Mutating a minibinder against a DUF3276 family protein

The starting design was a helical minibinder of 72 residues, and its target was a DUF3276 family protein from the Bacteroidota/Chlorobiota group. All structures and binding effects described here were predicted by computation, and none was measured.

Target sequence: MDALFSKMVKSGKTTYFLDVKEAKNNTKYLNITASSPSREDPKKFAKRSVALFSNAADEFVEALHEAVEHMKA

Starting design: SKEEEEFIKEASILARKYMELLNKNGGAVPFVREFIKEVKEKAKNFDSPEVKEEVKEQVDMLRETIKDLESQ

Computed backbone of the complex, before any changes:
Amino acid sequence: MDALFSKMVKSGKTTYFLDVKEAKNNTKYLNITASSPSREDPKKFAKRSVALFSNAADEFVEALHEAVEHMKA
Amino acid sequence: SKEEEEFIKEASILARKYMELLNKNGGAVPFVREFIKEVKEKAKNFDSPEVKEEVKEQVDMLRETIKDLESQ
Repeated sequence: MDALFSKMVKSGKTTYFLDVKEAKNNTKYLNITASSPSREDPKKFAKRSVALFSNAADEFVEALHEAVEHMKA
Repeated sequence: SKEEEEFIKEASILARKYMELLNKNGGAVPFVREFIKEVKEKAKNFDSPEVKEEVKEQVDMLRETIKDLESQ
């Protein structure tokens, strides 16, 4: 696992992994993985991931802040 | 400082790897406990509230996961 930067956020039994990785063309990207116990087998974990590339990063962060504000309302 | 930032970065990468290992293998608990002891001791060398707080946050997540595994 060759992450340039990693951070986690744990919410209950779900862990969100934020990994900055480098693609083969040397472009950096953020991989966000949600990992939680599988409903079929609690000893196993279900994972879902999305990639966020640098060209969308500022806009994504702005949208995320707005969404989080609506959670607080 | 640059040294504090590099330590936090490296510790975060390791903590992330250990969390994934815990999620795969309960036999990893003794190794993760040793990592927790070591990283907390090294964090004291910086005498830095920022380093101490970042390390505590990651250690708490690992400890919570160990507690969940041991209660199954």

The binder laid its first and third helices across the target's strands. From the first helix, Ile13 rested on target Phe5, Met19 on Met8 and Phe17, and Asn23 on Phe45. Binder Arg16 lay against target Ser6 and Phe17 and formed a salt bridge with Asp19, while binder Glu20 paired with Lys47. From the third helix, Glu54 paired with target Lys7, and Met61 covered Met8, Val9 and Lys10. Target Lys10 also touched binder Glu64 and shared a hydrogen bond with binder Thr65. Each mutant was built on, and compared with, the working design, meaning the best one found up to that point.

1. According to the prediction, Glu34 to Lys made the binder no better or worse at holding the target. The position lay on the second helix, and neither side chain kept a contact with the target, which probably explains why even a charge reversal passed unnoticed. The mutation was not kept.

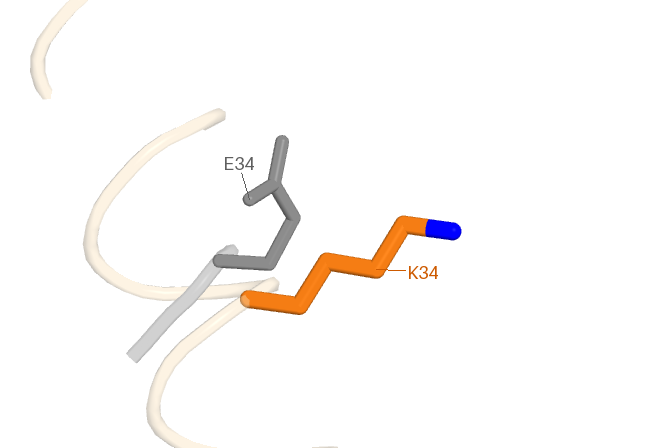
Glu34 to Lys, with the old side chain gray and the new one orange; target residues, blue in close-ups, are too distant to appear here. Only one of the repeated predictions is pictured each time, with dashes for its possible hydrogen bonds; the text counts only contacts that most of the models share.

2. Incorporating Leu14 to Ala did not appreciably alter the predicted affinity. Neither residue at this first-helix position engaged the target steadily. A hydrogen bond appeared between binder Asn23 and target Ser35, but it brought no overall advantage, and the working design stayed unchanged.

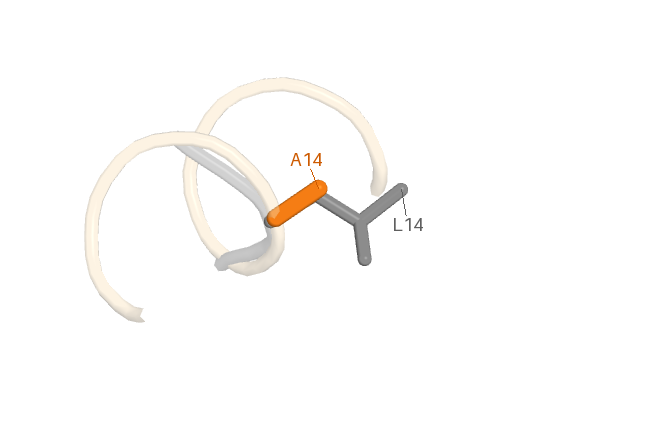
Leu14 to Ala, with no target residue near enough to be drawn.

3. When the binder carried Glu54 to Trp, its computed affinity for the target fell. The glutamate, on the third helix, had formed a salt bridge with target Lys7, whereas the mutant could not be placed on the target with confidence. A bulky indole ring may have been hard to accommodate at this polar spot, so the lost charge was not necessarily the cause. Glu54 stayed.

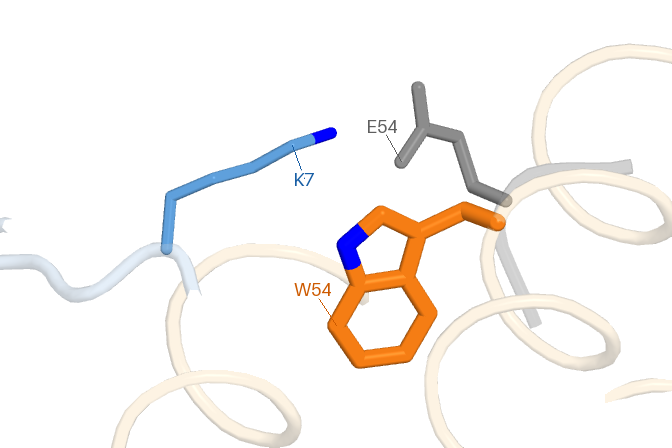
Glu54 to Trp, beside target Lys7.

4. With Lys17 to Val, the modelled affinity fell. This first-helix lysine had no lasting target contact in the working design, and the mutant had no reliable pose, so contacts did not explain the loss. Valine branches close to the backbone and generally suits helices less well than lysine, which may have mattered. The lysine was retained.

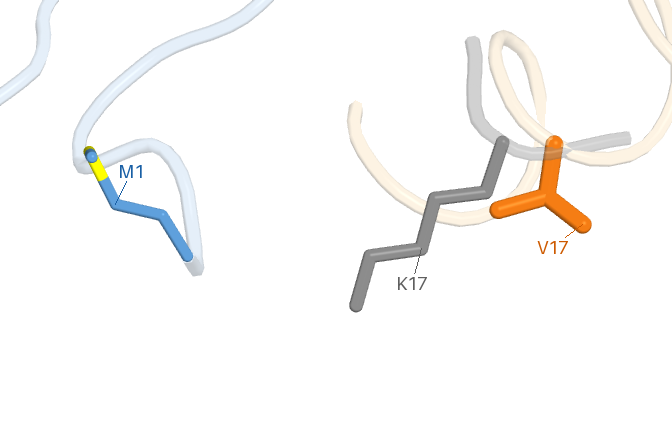
Lys17 to Val, shown with target Met1.

5. The binder bearing Lys9 to His and Met61 to Phe was predicted to stick to the target worse than the working design. Lys9, on the first helix, had only grazed target Leu4, while Met61, on the third, had covered Met8, Val9 and Lys10. No dependable pose emerged. A rigid ring may have fitted poorly where flexible methionine had lain, but the two mutations could not be judged separately, and both were dropped.

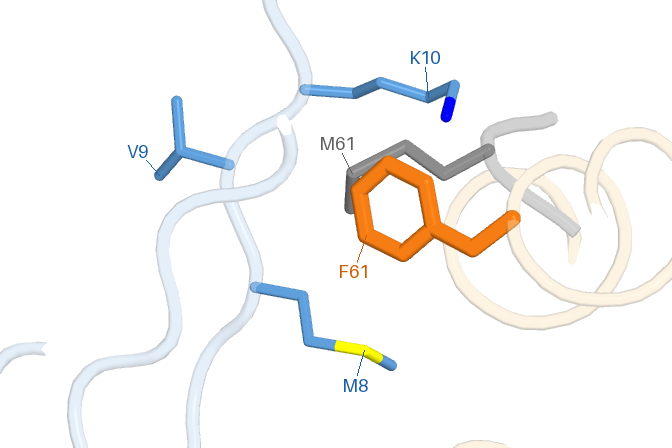
Met61 to Phe, with target Met8, Val9 and Lys10.

6. In the prediction, Met19 to Leu together with Met61 to His made the binder worse at holding the target. The two methionines had converged on target Met8 from the first and third helices, and without them the binder's placement was uncertain. Disruption of this shared hydrophobic patch was a plausible cause, though either mutation could have been responsible. Neither was kept.

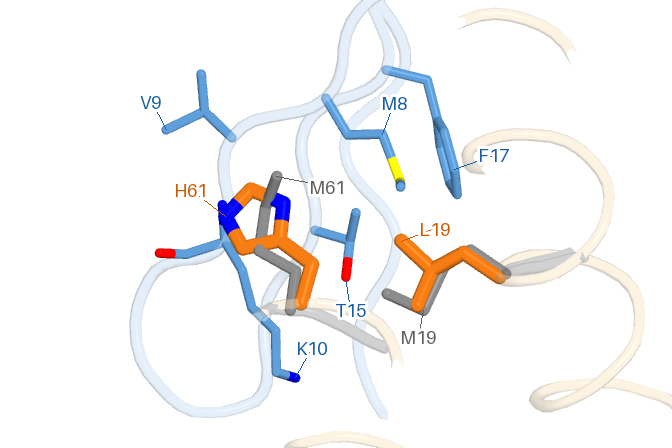
Met61 to His and Met19 to Leu, laid onto the earlier design's pose, with target Met8, Val9, Lys10, Thr15 and Phe17.

7. Incorporating Ser12 to Gly and Asn23 to Glu greatly boosted the predicted affinity. Both lay on the first helix, where position 12 only brushed target Ser6 before and after. Asn23 had rested on target Phe45; Glu23 kept that contact, reached Phe17, hydrogen-bonded to Ser35 and formed a salt bridge with Lys47. Binder Glu20 lost its own bridge to that lysine, and binder Leu69 settled against Phe45. Glutamate's extra length and negative charge offered the likeliest explanation, although the glycine's share was unknown. Both mutations entered the working design.

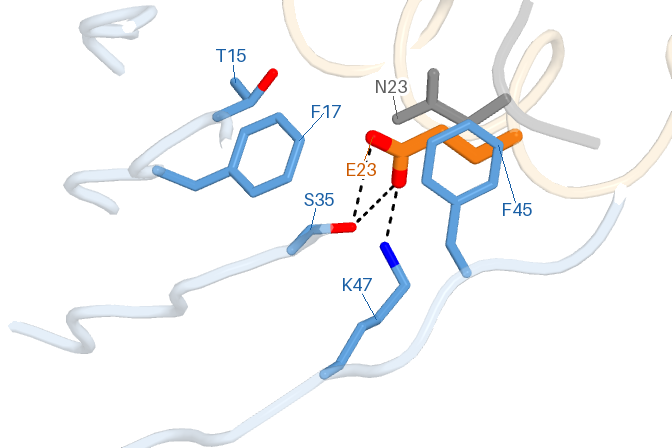
Asn23 to Glu, among target Thr15, Phe17, Ser35, Phe45 and Lys47.

8. When the binder carried Ala15 to Val, its expected affinity fell. Like alanine, the larger valine made only glancing contact with target Met8 from the first helix. Binder Arg16 gained a contact with Met8, so the contacts gave no clear reason for the decline; valine's weaker preference for helices was one possibility. Ala15 remained.

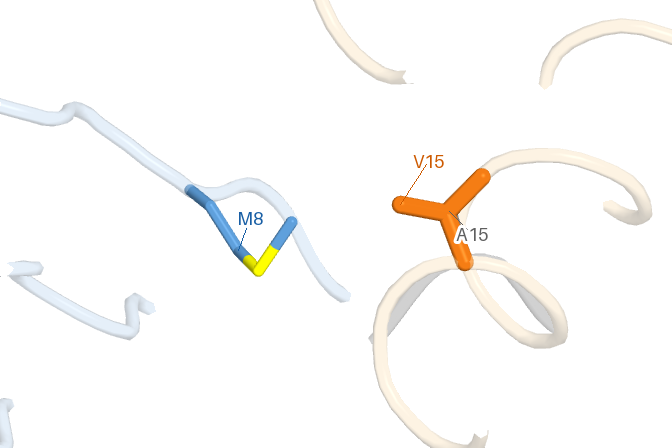
Ala15 to Val, near target Met8.

9. With Gln72 to Trp, the computed affinity dropped. In the loop at the binder's end, glutamine had leaned on target Pro42 and Lys43 and hydrogen-bonded to the backbone of Pro42. Tryptophan kept the packing without the bond, and binder Arg16 again reached target Met8. The polar link was perhaps worth more than added aromatic surface, and Gln72 was retained.

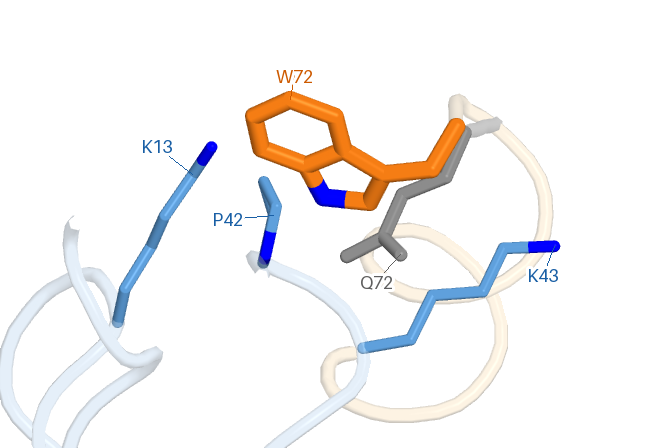
Gln72 to Trp, with target Lys13, Pro42 and Lys43.

10. The binder bearing Met19 to Leu and Glu23 to Gln was expected to stick less well than the working design. On the first helix, Leu19 still met target Met8 and Phe17 and added Thr15. Gln23 preserved the glutamate's packing and its bond to target Ser35, but offered Lys47 a hydrogen bond in place of a salt bridge. Binder Arg16 gained target Met8, while binder Leu69 and Gln72 lost their packing against Phe45 and Pro42. The missing charge may have been costly, but so may the leucine, and both mutations were discarded.

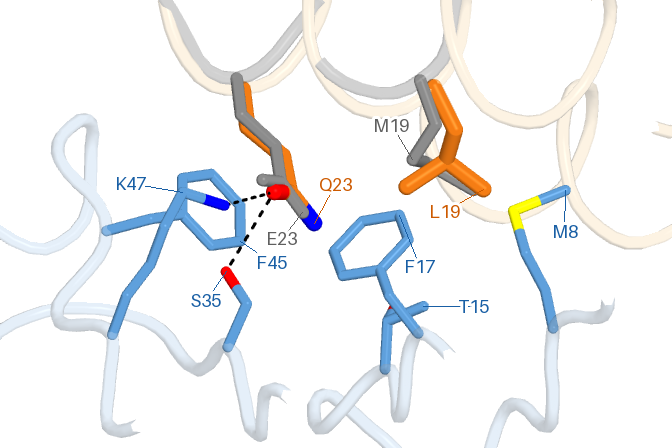
Glu23 to Gln and Met19 to Leu, with target Met8, Thr15, Phe17, Ser35, Phe45 and Lys47.

11. According to the prediction, Thr65 to Gln made the binder far worse at holding the target. In the working design this third-helix threonine only skimmed target Lys10, and the mutant yielded no trustworthy pose. So light a contact did not account for so large a loss, though a longer side chain may have lacked room. Thr65 stayed.

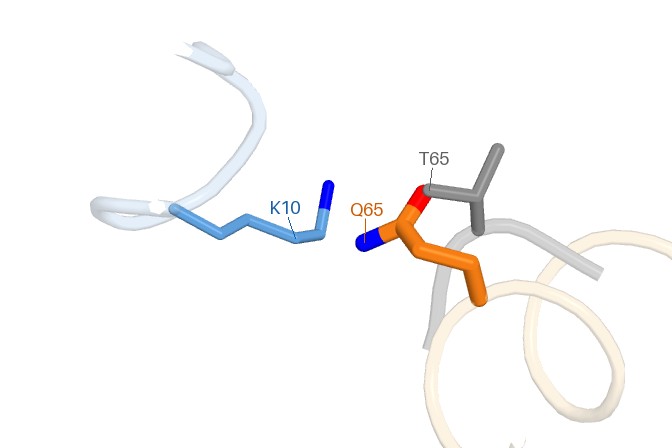
Thr65 to Gln, laid onto the earlier design's pose, beside target Lys10.

12. Incorporating Lys9 to Leu boosted the modelled affinity. Lysine had scarcely reached target Leu4, whereas leucine packed against Phe5, the ring already contacted by binder Ile13 one turn along the first helix. Replacing a charged side chain with a nonpolar one probably extended this hydrophobic patch. Leu9 was carried forward.

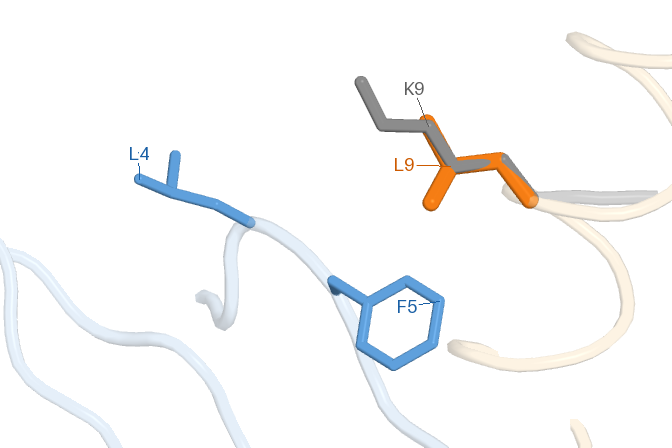
Lys9 to Leu, with target Leu4 and Phe5.

13. When the binder carried Arg16 to Asn, its predicted affinity fell. From the first helix, asparagine still touched target Ser6 and Phe17, and it hydrogen-bonded to Asp19 and the backbone of Lys7, but the salt bridge with Asp19 was gone. Binder Ile13 and Glu20 picked up some packing, yet Glu20 now sat close to the similarly negative Asp19. Arginine's positive charge thus seemed useful both for pairing with the target and for offsetting repulsion, and Arg16 was kept.

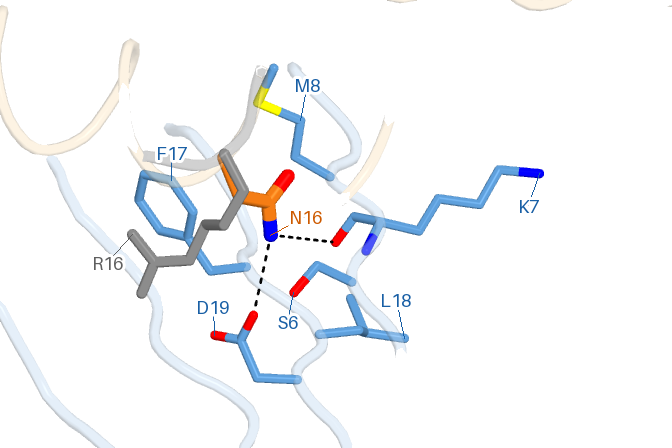
Arg16 to Asn, with target Ser6, Lys7, Met8, Phe17, Leu18 and Asp19.

14. With Ile13 to Glu and Glu64 to Asp, the computed affinity fell sharply. On the third helix, Asp64 still lay against target Lys10. On the first, Glu13 lost isoleucine's hold on target Phe5, binder Leu9 also left that ring, and binder Arg16 traded packing on Asp19 for Met8. A charge placed in the hydrophobic patch was the more likely cause, although it was not tested alone. Both mutations were dropped.

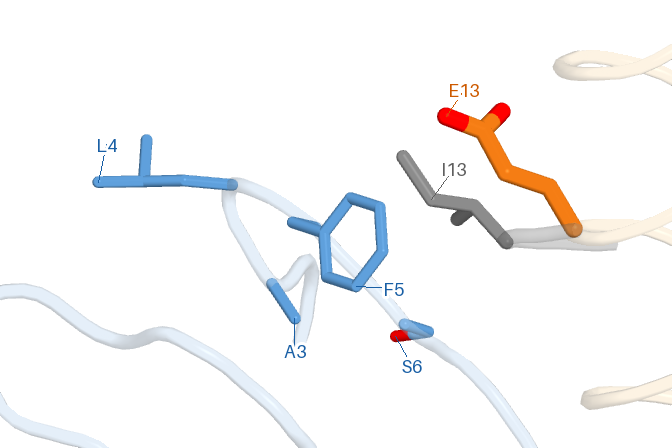
Ile13 to Glu, with target Ala3, Leu4, Phe5 and Ser6.

15. The binder bearing Ile13 to Met and Arg16 to Val was predicted to stick far worse than the working design. The original first-helix residues had supplied packing on target Phe5, Ser6 and Phe17 and the salt bridge with Asp19; the mutant could not be positioned reliably. Valine lacked arginine's reach and charge, which may have contributed, but methionine's part was unresolved. Neither was adopted.

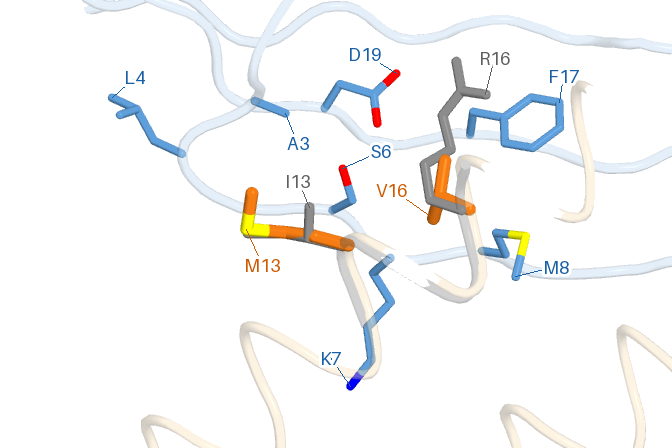
Arg16 to Val and Ile13 to Met, laid onto the earlier design's pose, with target residues including Leu4, Ser6, Phe17 and Asp19.

16. In the prediction, Met61 to Ile made the binder better at holding the target. Isoleucine covered the same target residues from the third helix: Met8, Val9 and Lys10. The new contacts arose on the first helix, where Ile13 reached target Leu4, Arg16 reached Met8 and Met19 reached Thr15. A more compact hydrophobic side chain may have let the binder seat more closely. Ile61 joined the working design.

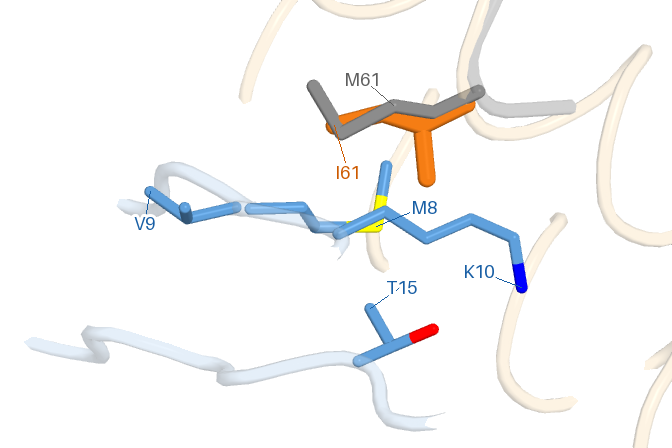
Met61 to Ile, with target Met8, Val9, Lys10 and Thr15.

17. Incorporating Arg33 to Lys and Lys40 to Gln left the expected affinity about the same. Both positions belonged to the second helix and had no sustained target contact before or after, consistent with that helix lying outside the interface. The working design was unchanged.

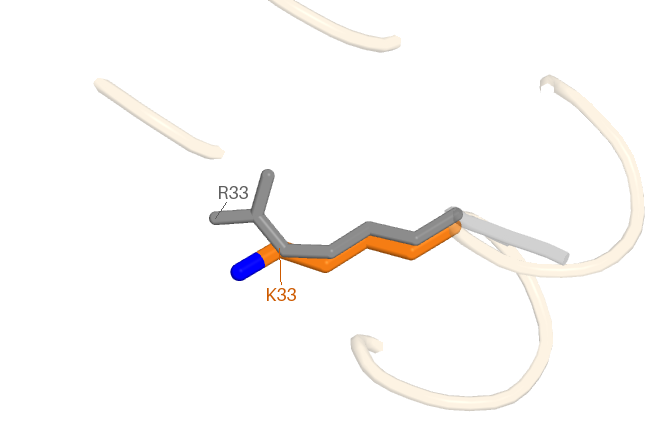
Arg33 to Lys, with no target residue close enough to show.

18. When the binder carried Glu54 to Ala, its modelled affinity held roughly steady. Alanine gave up the third helix's salt bridge with target Lys7 and made no contact in return. That bridge apparently added little, as is common for charge pairs exposed to water, which suggested that tryptophan's bulk had been the earlier problem here. With nothing gained, Glu54 stayed.

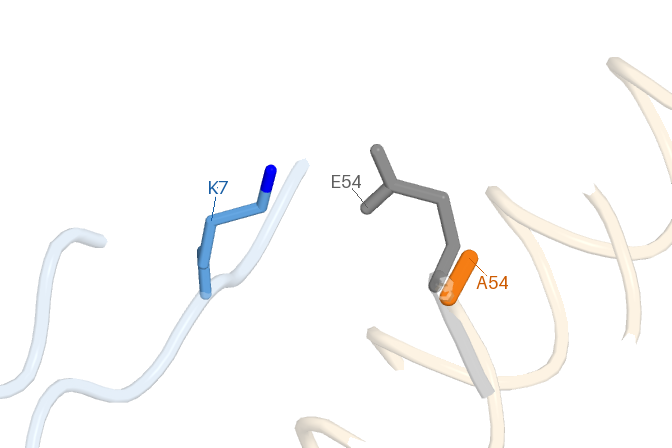
Glu54 to Ala, beside target Lys7.

19. With Glu23 to Ala, the predicted affinity fell. Alanine still touched target Phe45 from the first helix but lost Phe17, Ser35 and Lys47. Binder Glu20 resumed its salt bridge with Lys47, binder Asp68 paired with Lys13 and binder Gln72 met Lys43, without making up the difference. Since Gly12 was still present, this mutant supported a contribution from the glutamate itself, which was retained.

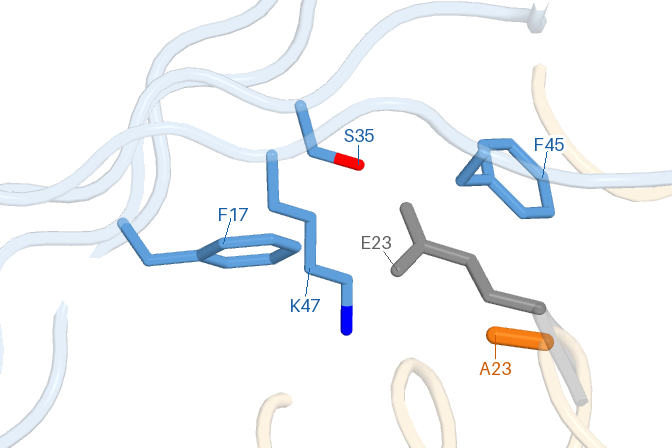
Glu23 to Ala, with target Phe17, Ser35, Phe45 and Lys47.

The best design overall was mutant 16, which combined Lys9 to Leu, Ser12 to Gly, Asn23 to Glu and Met61 to Ile. It was predicted to bind far better than the starting design, and its interface was modelled with confidence.

Final design: SKEEEEFILEAGILARKYMELLEKNGGAVPFVREFIKEVKEKAKNFDSPEVKEEVKEQVDILRETIKDLESQ

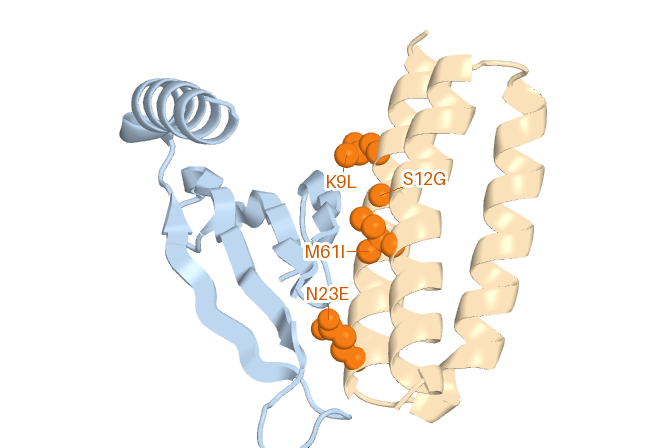
The whole final complex, with the target pale blue, the binder pale orange and the side chains that differ from the start as orange spheres.

The predictions favored a binder that covered the nonpolar surface of the target's strands and met Asp19 and Lys47 with opposite charges. On the first helix, this meant hydrophobic Leu9 and Ile13 around target Phe5, and Met19 across Met8, Thr15 and Phe17. It also meant two long, charged side chains that combined packing with a salt bridge: Arg16 for target Asp19, and Glu23 for Lys47, with a further hydrogen bond to Ser35.

On the third helix, the predictions favored compact, aliphatic Ile61 over target Met8, Val9 and Lys10. In the final model, binder Gln58 and Leu62 also engaged Met8, binder Glu64 and Asp68 met Lys10, and binder Leu69 and the terminal Gln72 rested on Phase45 and Pro42. The second-helix positions tested seemed to matter little, as did the charge of Glu54.

Changes to avoid in the binder, according to the predictions, were shorter neutral residues at 16 or 23, tryptophan at 54 or 72, glutamine at 65, and valine at 15 or at 17, where the lysine paired with target Asp2 in the final model. Glutamate at 13, leucine at 19 and rings at 61 also looked unfavorable, though less certainly, because each appeared only alongside another mutation.